Engineer: The target is an endonuclease/exonuclease/phosphatase domain-containing protein from Mytilus coruscus.

Target sequence: MMDYTVYRKDRPPSTNNLSYGGVLVAITTNLLSEEIRDLQTDSESIWVQINMTNVRKLIVGSYYRPPSDNGTSIEQLKTSLDRINQNAKSTIILGGDFNLGHINWDIPCTIPSKPDIKLHEQLLNIINEHSLEQIVKKPTRGDRTLDLILTNIPSIVNKVETMPPIGNADHDIVYAECALSLKRNKKITRKTN

Starting minibinder: MSELDKKAIEEAKKVADAVNKLSDVEDNPELDRISFILFNGVPVEGGKTKTAVIIVKLLKKKQ

Modelled complex:
């Protein structure tokens, strides 16, 4: 049985006692983790560092962009990314619901004649500026890819899949499987005997 | 540990178990692989129960 350390950023309760939303990172207790409060902004985001033996630091971010955002949330995401130490060679995994469905991720480029082109270009510029790659190549809701995973080391990604939602959720689940800093012990370990 | 933390842990376990069954994988604390599960909570009026959740766990593929 796996247990988790959780890191949450909740929305304040509404006047109708509707305290929903917010972002969460759950990390197995088998990994040493801590929140990176220096990366916090006013956006709905949370950043966690994982230290593992013999690997770079792993930075995990969870981010939600509300559909009403006019660019402020995206700029705050950029601020968080800018704060990541430039001399550190950390692995970044940033996942979230970006609510920006008008990008063709195979190229990548914005899709012409779609709404909010400036916001979609703003995201692509941030991704390019930070040498990130978006690795979710399938729709997550209807025909759109709204749930993204961004990484600066796509070569560690073994697969990415979408799965049906759990319960009444309206977005698919995104599952990504990555190698840790694997040594190819099967290849270098000719059988000793 | 707060009640909100306990509920979040319970939800993470539930989602991780469901994903393991669909992916034919199992948890393994002596791992050489790491997985990321990104999901949304359920819709309610005015939003979602949780808007972006990432679960990070260790696993080894079944043979």

Analyst: All structures and outcomes here are computed predictions, plausible but unconfirmed by measurement.

Engineer: The first step changes the binder's aspartate 32 to glutamate, alanine 52 to valine, valine 56 to arginine and leucine 59 to tyrosine. What happens?

Analyst: Predicted affinity holds about level, so the start remains the running best. Binder Glu32 gains a backbone hydrogen bond to target Leu180, while position 56 loses its backbone pairing with target Ala26 and Thr28. Gains and losses may cancel.

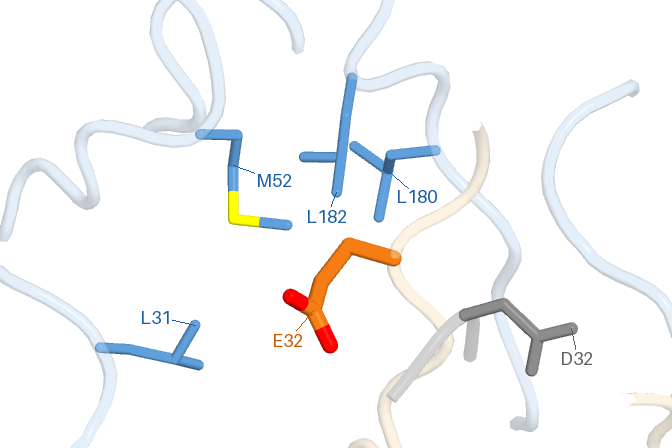
Aspartate 32 to glutamate near target Met52, Leu180 and Leu182, with the old side chain gray, the new one orange and target residues blue. Each close-up shows one of several predicted models, with close polar atoms joined by dashes; the text goes by what most predictions agree on, which may be fewer bonds.

Engineer: What about isoleucine 9 to tyrosine, lysine 13 to tryptophan, proline 29 to lysine and arginine 33 to glutamate?

Analyst: Predicted affinity falls sharply, and no reliable complex emerges. The substitutions remove the binder's salt-bridge partners for target Asp3 and Glu177, which may contribute.

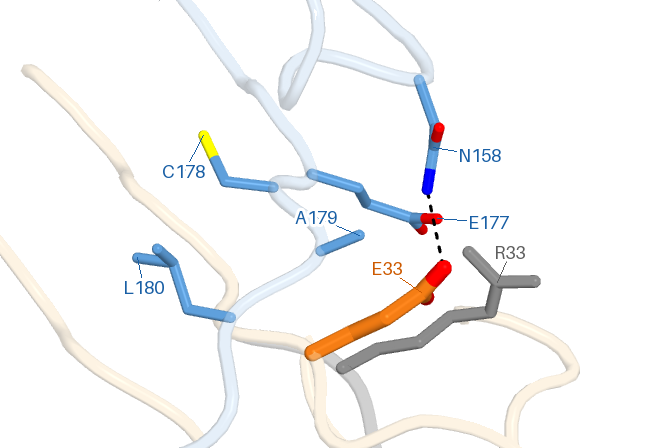
Arginine 33 to glutamate, with target Glu177 and Cys178.

Engineer: And alanine 18 to serine with valine 56 to isoleucine?

Analyst: The pair is predicted to be tolerated, without displacing the running best. Binder Ser18 lets go of target Ile166, but Ile56, branched like valine and suited to a strand, preserves the backbone pairing.

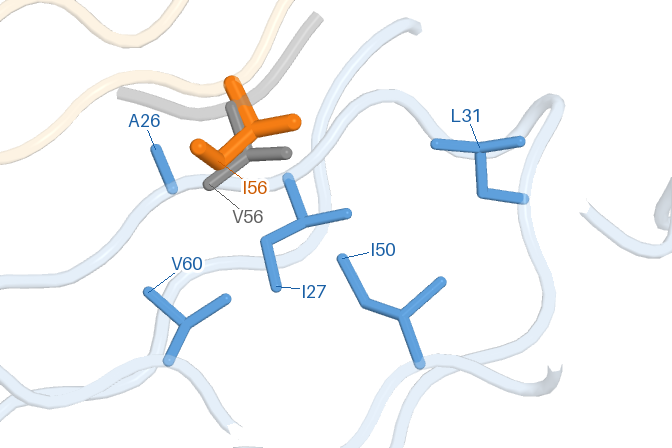
Valine 56 to isoleucine, with target Ala26, Ile27 and Val60.

Engineer: Next come leucine 22 to isoleucine, leucine 38 to tyrosine, asparagine 40 to threonine and isoleucine 55 to methionine.

Analyst: This design underperforms badly in silico and has no dependable placement. Binder Leu38 normally lies against target Gly95 and Gly96, where tyrosine may be too bulky, though any of the four could be responsible.

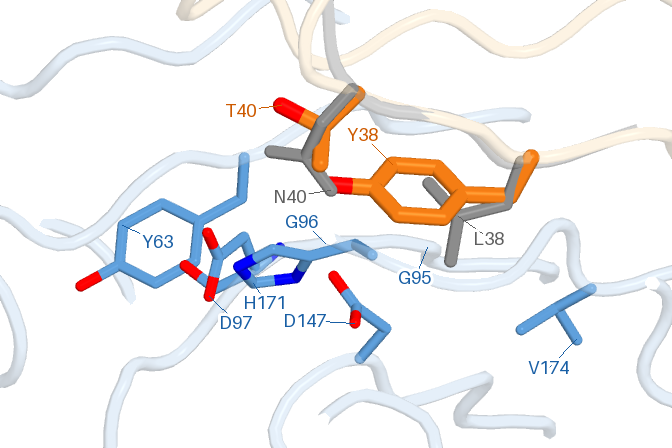
Leucine 38 to tyrosine and asparagine 40 to threonine, with target Gly95, Gly96, Asp147 and His171.

Engineer: How do valine 15 to leucine and aspartate 27 to leucine fare?

Analyst: Predicted affinity falls. Binder Leu15 adds contact with target Ile173, but position 27 leaves target Met2. A hydrophobic loop residue with little to bury itself against may be the cost.

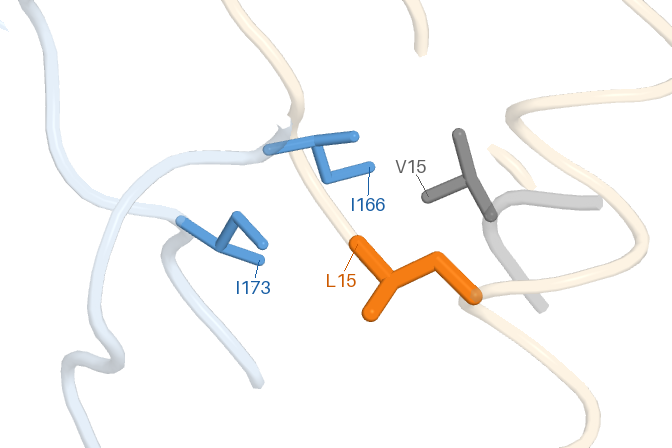
Valine 15 to leucine, with target Ile166 and Ile173.

Engineer: What of glutamate 11 to glutamine, serine 35 to glutamine, asparagine 40 to lysine and alanine 52 to proline?

Analyst: Predicted affinity rises greatly, and all four enter the running best. Binder Lys40 trades hydrogen bonds to target Asp147 and His171 for a salt bridge with target Asp97. Binder Pro52 keeps a backbone bond to target Leu24, adds one to target Ser62, and rests against target Val23 and Tyr64. The glutamines make little contact, so charge pairing and ring packing are likelier causes, though neither is isolated.

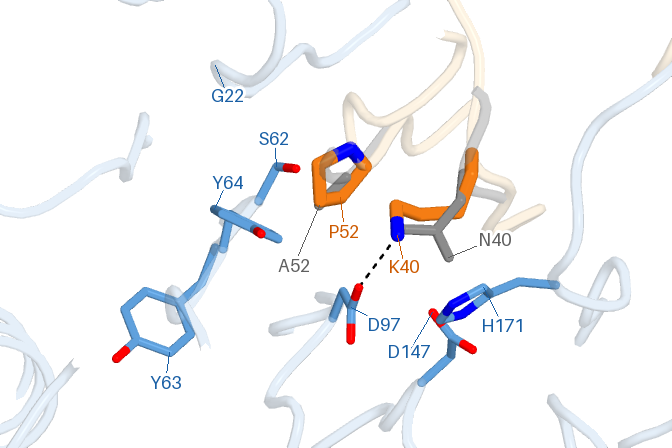
Alanine 52 to proline and asparagine 40 to lysine, with target Ser62, Tyr64, Asp97 and His171.

Engineer: From there, serine 23 to leucine, proline 29 to glutamine, leucine 31 to phenylalanine and leucine 38 to valine?

Analyst: The set is predicted to be very damaging. Binder Val38 keeps its backbone bond but touches target Ile149 instead of Gly95, Gly96 and Asp147. Valine may be too short to fill leucine's place.

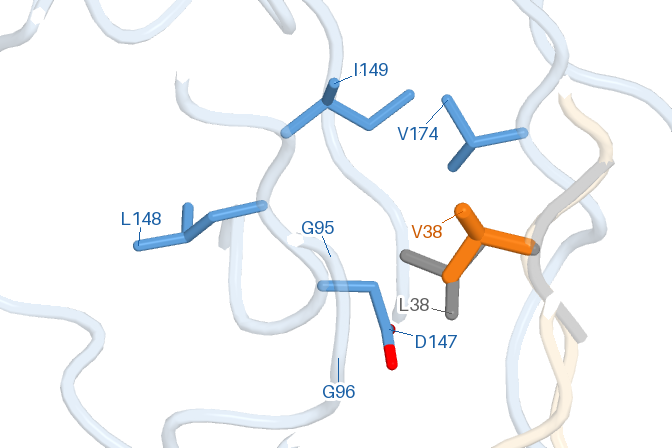
Leucine 38 to valine, with target Gly95, Gly96 and Ile149.

Engineer: Then aspartate 5 to phenylalanine, phenylalanine 36 to isoleucine, lysine 40 to threonine and lysine 57 to valine?

Analyst: Predicted affinity falls steeply. Salt bridges to target Arg8 and Asp97 disappear, and binder Ile36 misses target Leu58 and Cys178, which phenylalanine reaches. New packing by binder Phe5 and Val57 apparently cannot compensate.

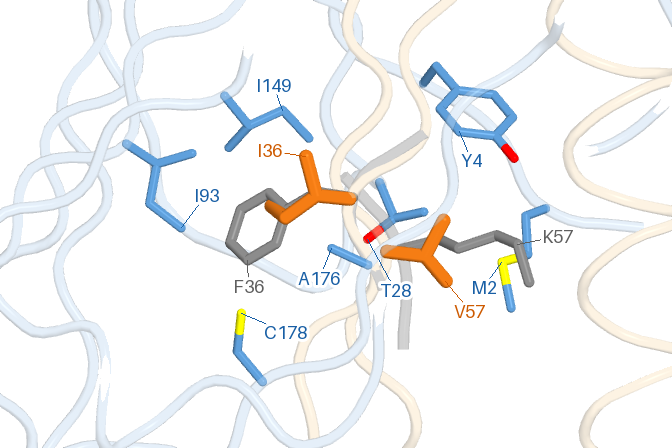
Phenylalanine 36 to isoleucine and lysine 57 to valine, with target Met2, Thr28, Ile93 and Cys178.

Engineer: What follows from glutamine 35 to valine and proline 52 to threonine?

Analyst: A large fall in predicted affinity. The binder sits differently, with its Thr52 hydrogen-bonding to target Asp97, Asp147 and His171. Proline's nonpolar contacts may help hold the earlier arrangement, although position 35 also changes partners.

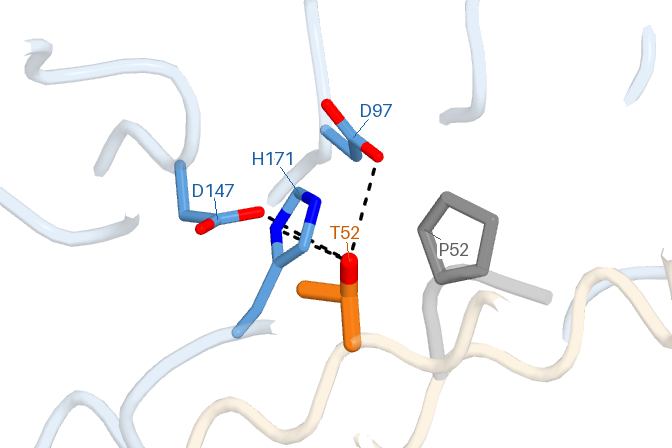
Proline 52 to threonine near target Asp97, Asp147 and His171, with the old binder overlaid on the new pose.

Engineer: And valine 15 to leucine with leucine 22 to serine?

Analyst: In silico, it underperforms by a wide margin. Binder Leu15 loses target Ile166, and the small, polar Ser22 no longer reaches target Met163. The helix probably needs to cover this hydrophobic patch.

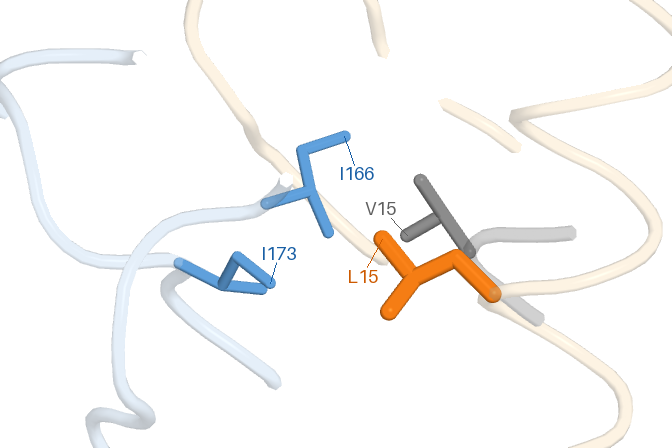
Valine 15 to leucine beside target Ile166 and Ile173.

Engineer: How about alanine 18 to lysine and phenylalanine 39 to tyrosine?

Analyst: The pair is predicted to be advantageous, and both join the running best. Where alanine only grazes target Ile166, binder Lys18 hydrogen-bonds to the backbone of target Pro164 and Pro165 and leans on target Ile173. Lysine suits this spot, having a long nonpolar stem and a tip that donates hydrogen bonds. Binder Tyr39 adds contact with target Ile166, so either substitution could help.

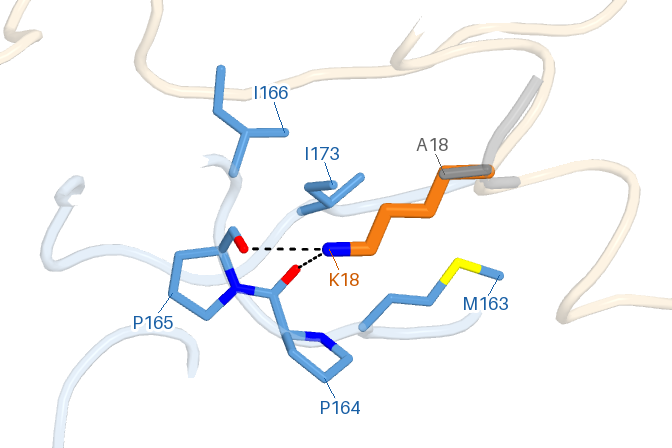
Alanine 18 to lysine, with target Pro164, Pro165 and Ile173.

Engineer: The next step changes leucine 4 to glycine, aspartate 5 to threonine, isoleucine 9 to valine and leucine 38 to glutamate.

Analyst: Predicted affinity falls a long way. Binder Glu38 brings a negative charge close to target Asp147, while the helix loses packing and its salt bridge at target Arg8. Both changes plausibly hurt.

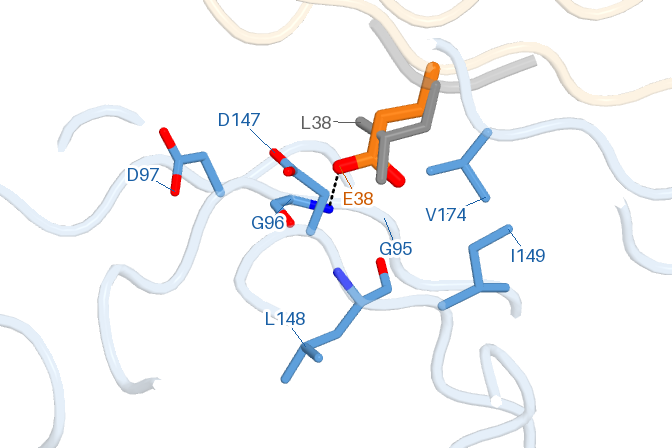
Leucine 38 to glutamate, with target Gly95, Gly96 and Asp147.

Engineer: What about phenylalanine 36 to tyrosine and glutamate 45 to aspartate?

Analyst: This underperforms in silico. Binder Tyr36 hydrogen-bonds to the backbone of target Gly61 and Gly95 but leaves target Leu58 and Cys178. Burying a hydroxyl may cost more than those bonds repay. Neither residue at binder position 45 makes lasting contact.

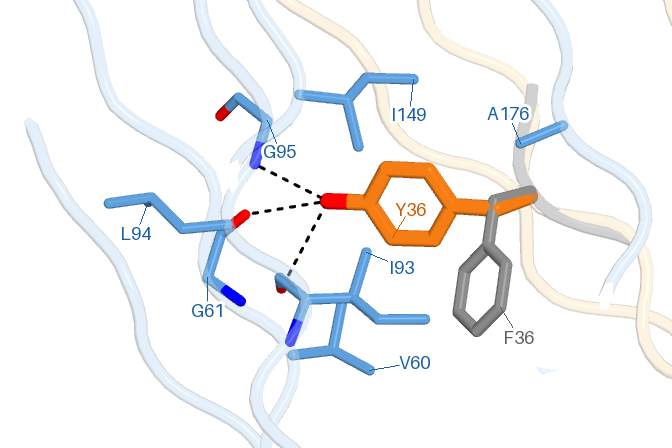
Phenylalanine 36 to tyrosine, with target Gly61, Ile93 and Gly95.

Engineer: And glutamine 11 to lysine with arginine 33 to proline?

Analyst: Together they are predicted to be severely damaging. The binder shifts, position 11 loses target Ile166, and the salt bridge to target Glu177 vanishes. Proline may also distort this binder strand.

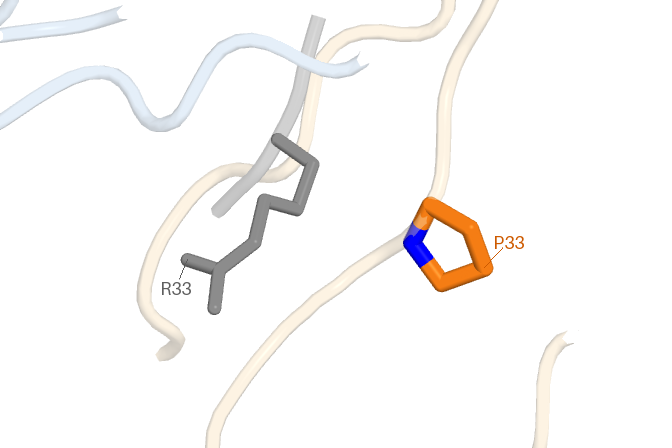
Arginine 33 to proline, with the old binder overlaid on the new pose.

Engineer: Now lysine 40 to threonine and lysine 48 to arginine?

Analyst: Predicted affinity falls. Binder Thr40 still touches target His171 but cannot form the salt bridge with target Asp97. That is the likelier cause, since binder position 48 has no stable contact before or after.

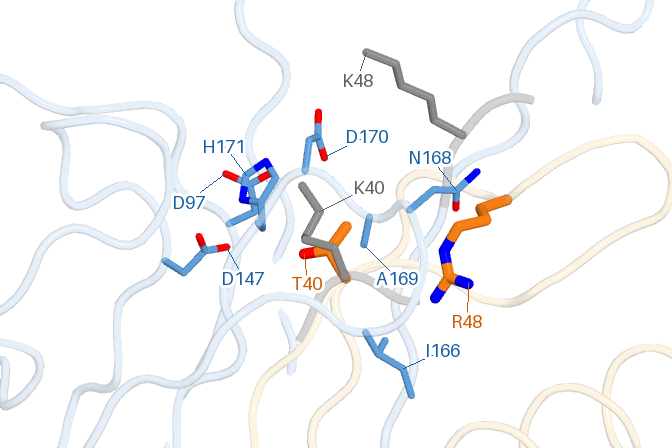
Lysine 40 to threonine and lysine 48 to arginine, with target Asp97, Asp170 and His171.

Engineer: How do glutamate 45 to arginine and leucine 58 to lysine do?

Analyst: They underperform heavily in silico. Binder Lys58 keeps contact with target Leu31, loses target Asn30 and approaches target Arg184, suggesting charge repulsion. Binder Arg45 gains contact with target Leu18, evidently without rescuing the design.

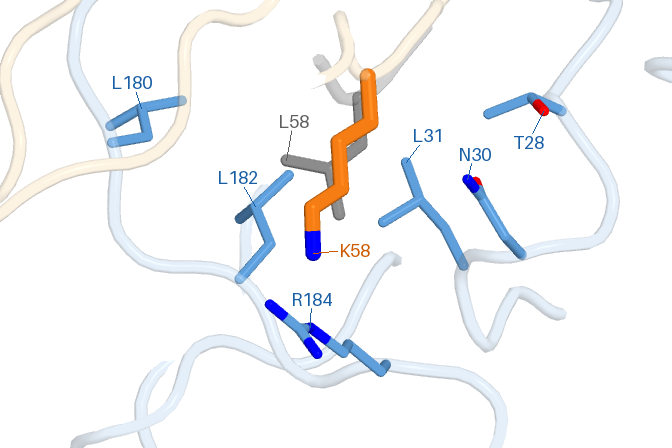
Leucine 58 to lysine, with target Asn30, Leu31 and Arg184.

Engineer: What if glutamate 45 to arginine comes with phenylalanine 36 to methionine?

Analyst: That is predicted to be damaging. Although binder Arg45 forms a salt bridge with target Asp10, binder Met36 loses target Leu58 and Cys178. A flexible chain probably fills this pocket less well than a ring.

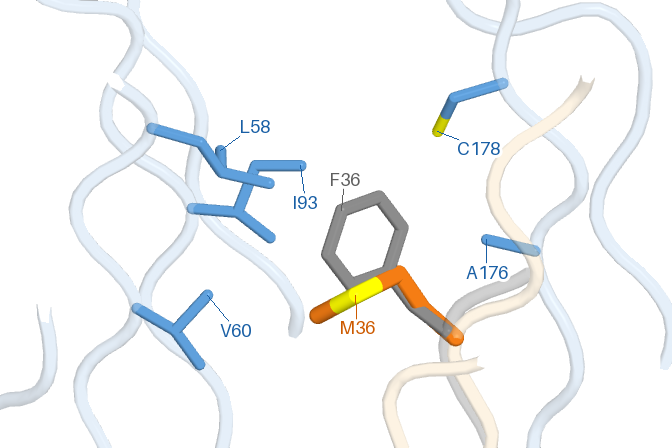
Phenylalanine 36 to methionine, with target Leu58, Ile93 and Cys178.

Engineer: And leucine 22 to lysine with proline 52 to glutamate?

Analyst: Predicted affinity falls sharply. The binder adopts another pose, with its Glu52 close to the like charges of target Asp97, Asp147 and Asp170, and its Lys22 off target Met163. Putting charges at two nonpolar contacts probably unsettles the fit.

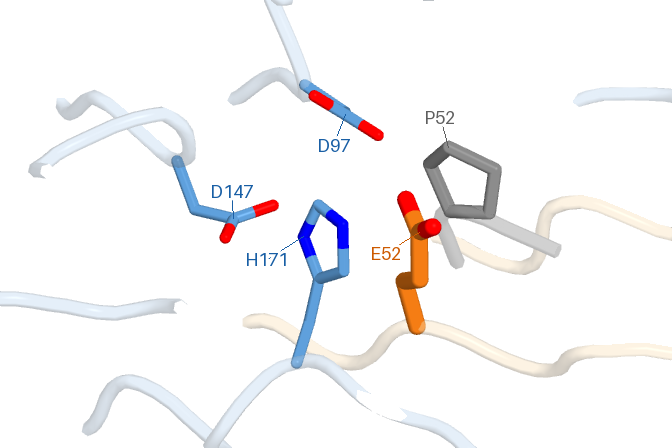
Proline 52 to glutamate near target Asp97, Asp147 and His171, with the old binder overlaid on the new pose.

Engineer: Which design is best overall?

Analyst: The one carrying binder Gln11, Lys18, Gln35, Tyr39, Lys40 and Pro52. It far outperforms the start in silico, with a confidently modelled interface.

Final sequence: MSELDKKAIEQAKKVADKVNKLSDVEDNPELDRIQFILYKGVPVEGGKTKTPVIIVKLLKKKQ

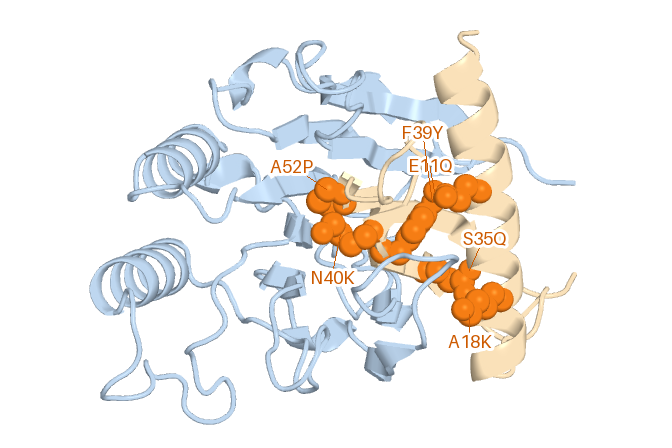
The final complex, with the target pale blue, the binder pale orange and side chains that differ from the start as orange spheres.

Engineer: What does this target want from a binder?

Analyst: The predictions favor two binder strands pairing with the target's backbone, through positions 34, 36 and 38 and positions 52, 54 and 56. They prefer phenylalanine at 36 in the hydrophobic pocket, leucine at 38 over target Gly95 and Gly96, proline at 52, and valine or isoleucine at 56. On the binder helix, nonpolar residues at 15, 19 and 22 cover the patch around target Met163 and Ile166.

Around that core, they favor complementary charges: binder Lys40 with target Asp97, binder Arg33 with target Glu177, and binder Asp5 with target Arg8. A long hydrogen-bond donor suits binder position 18.

Because the substitutions come in groups, these individual preferences are inferences. With that caution, the predictions argue against acidic residues at binder positions 38 and 52, polar ones at 22, a positive charge at 58, and reshaping the side chains at 36 and 38.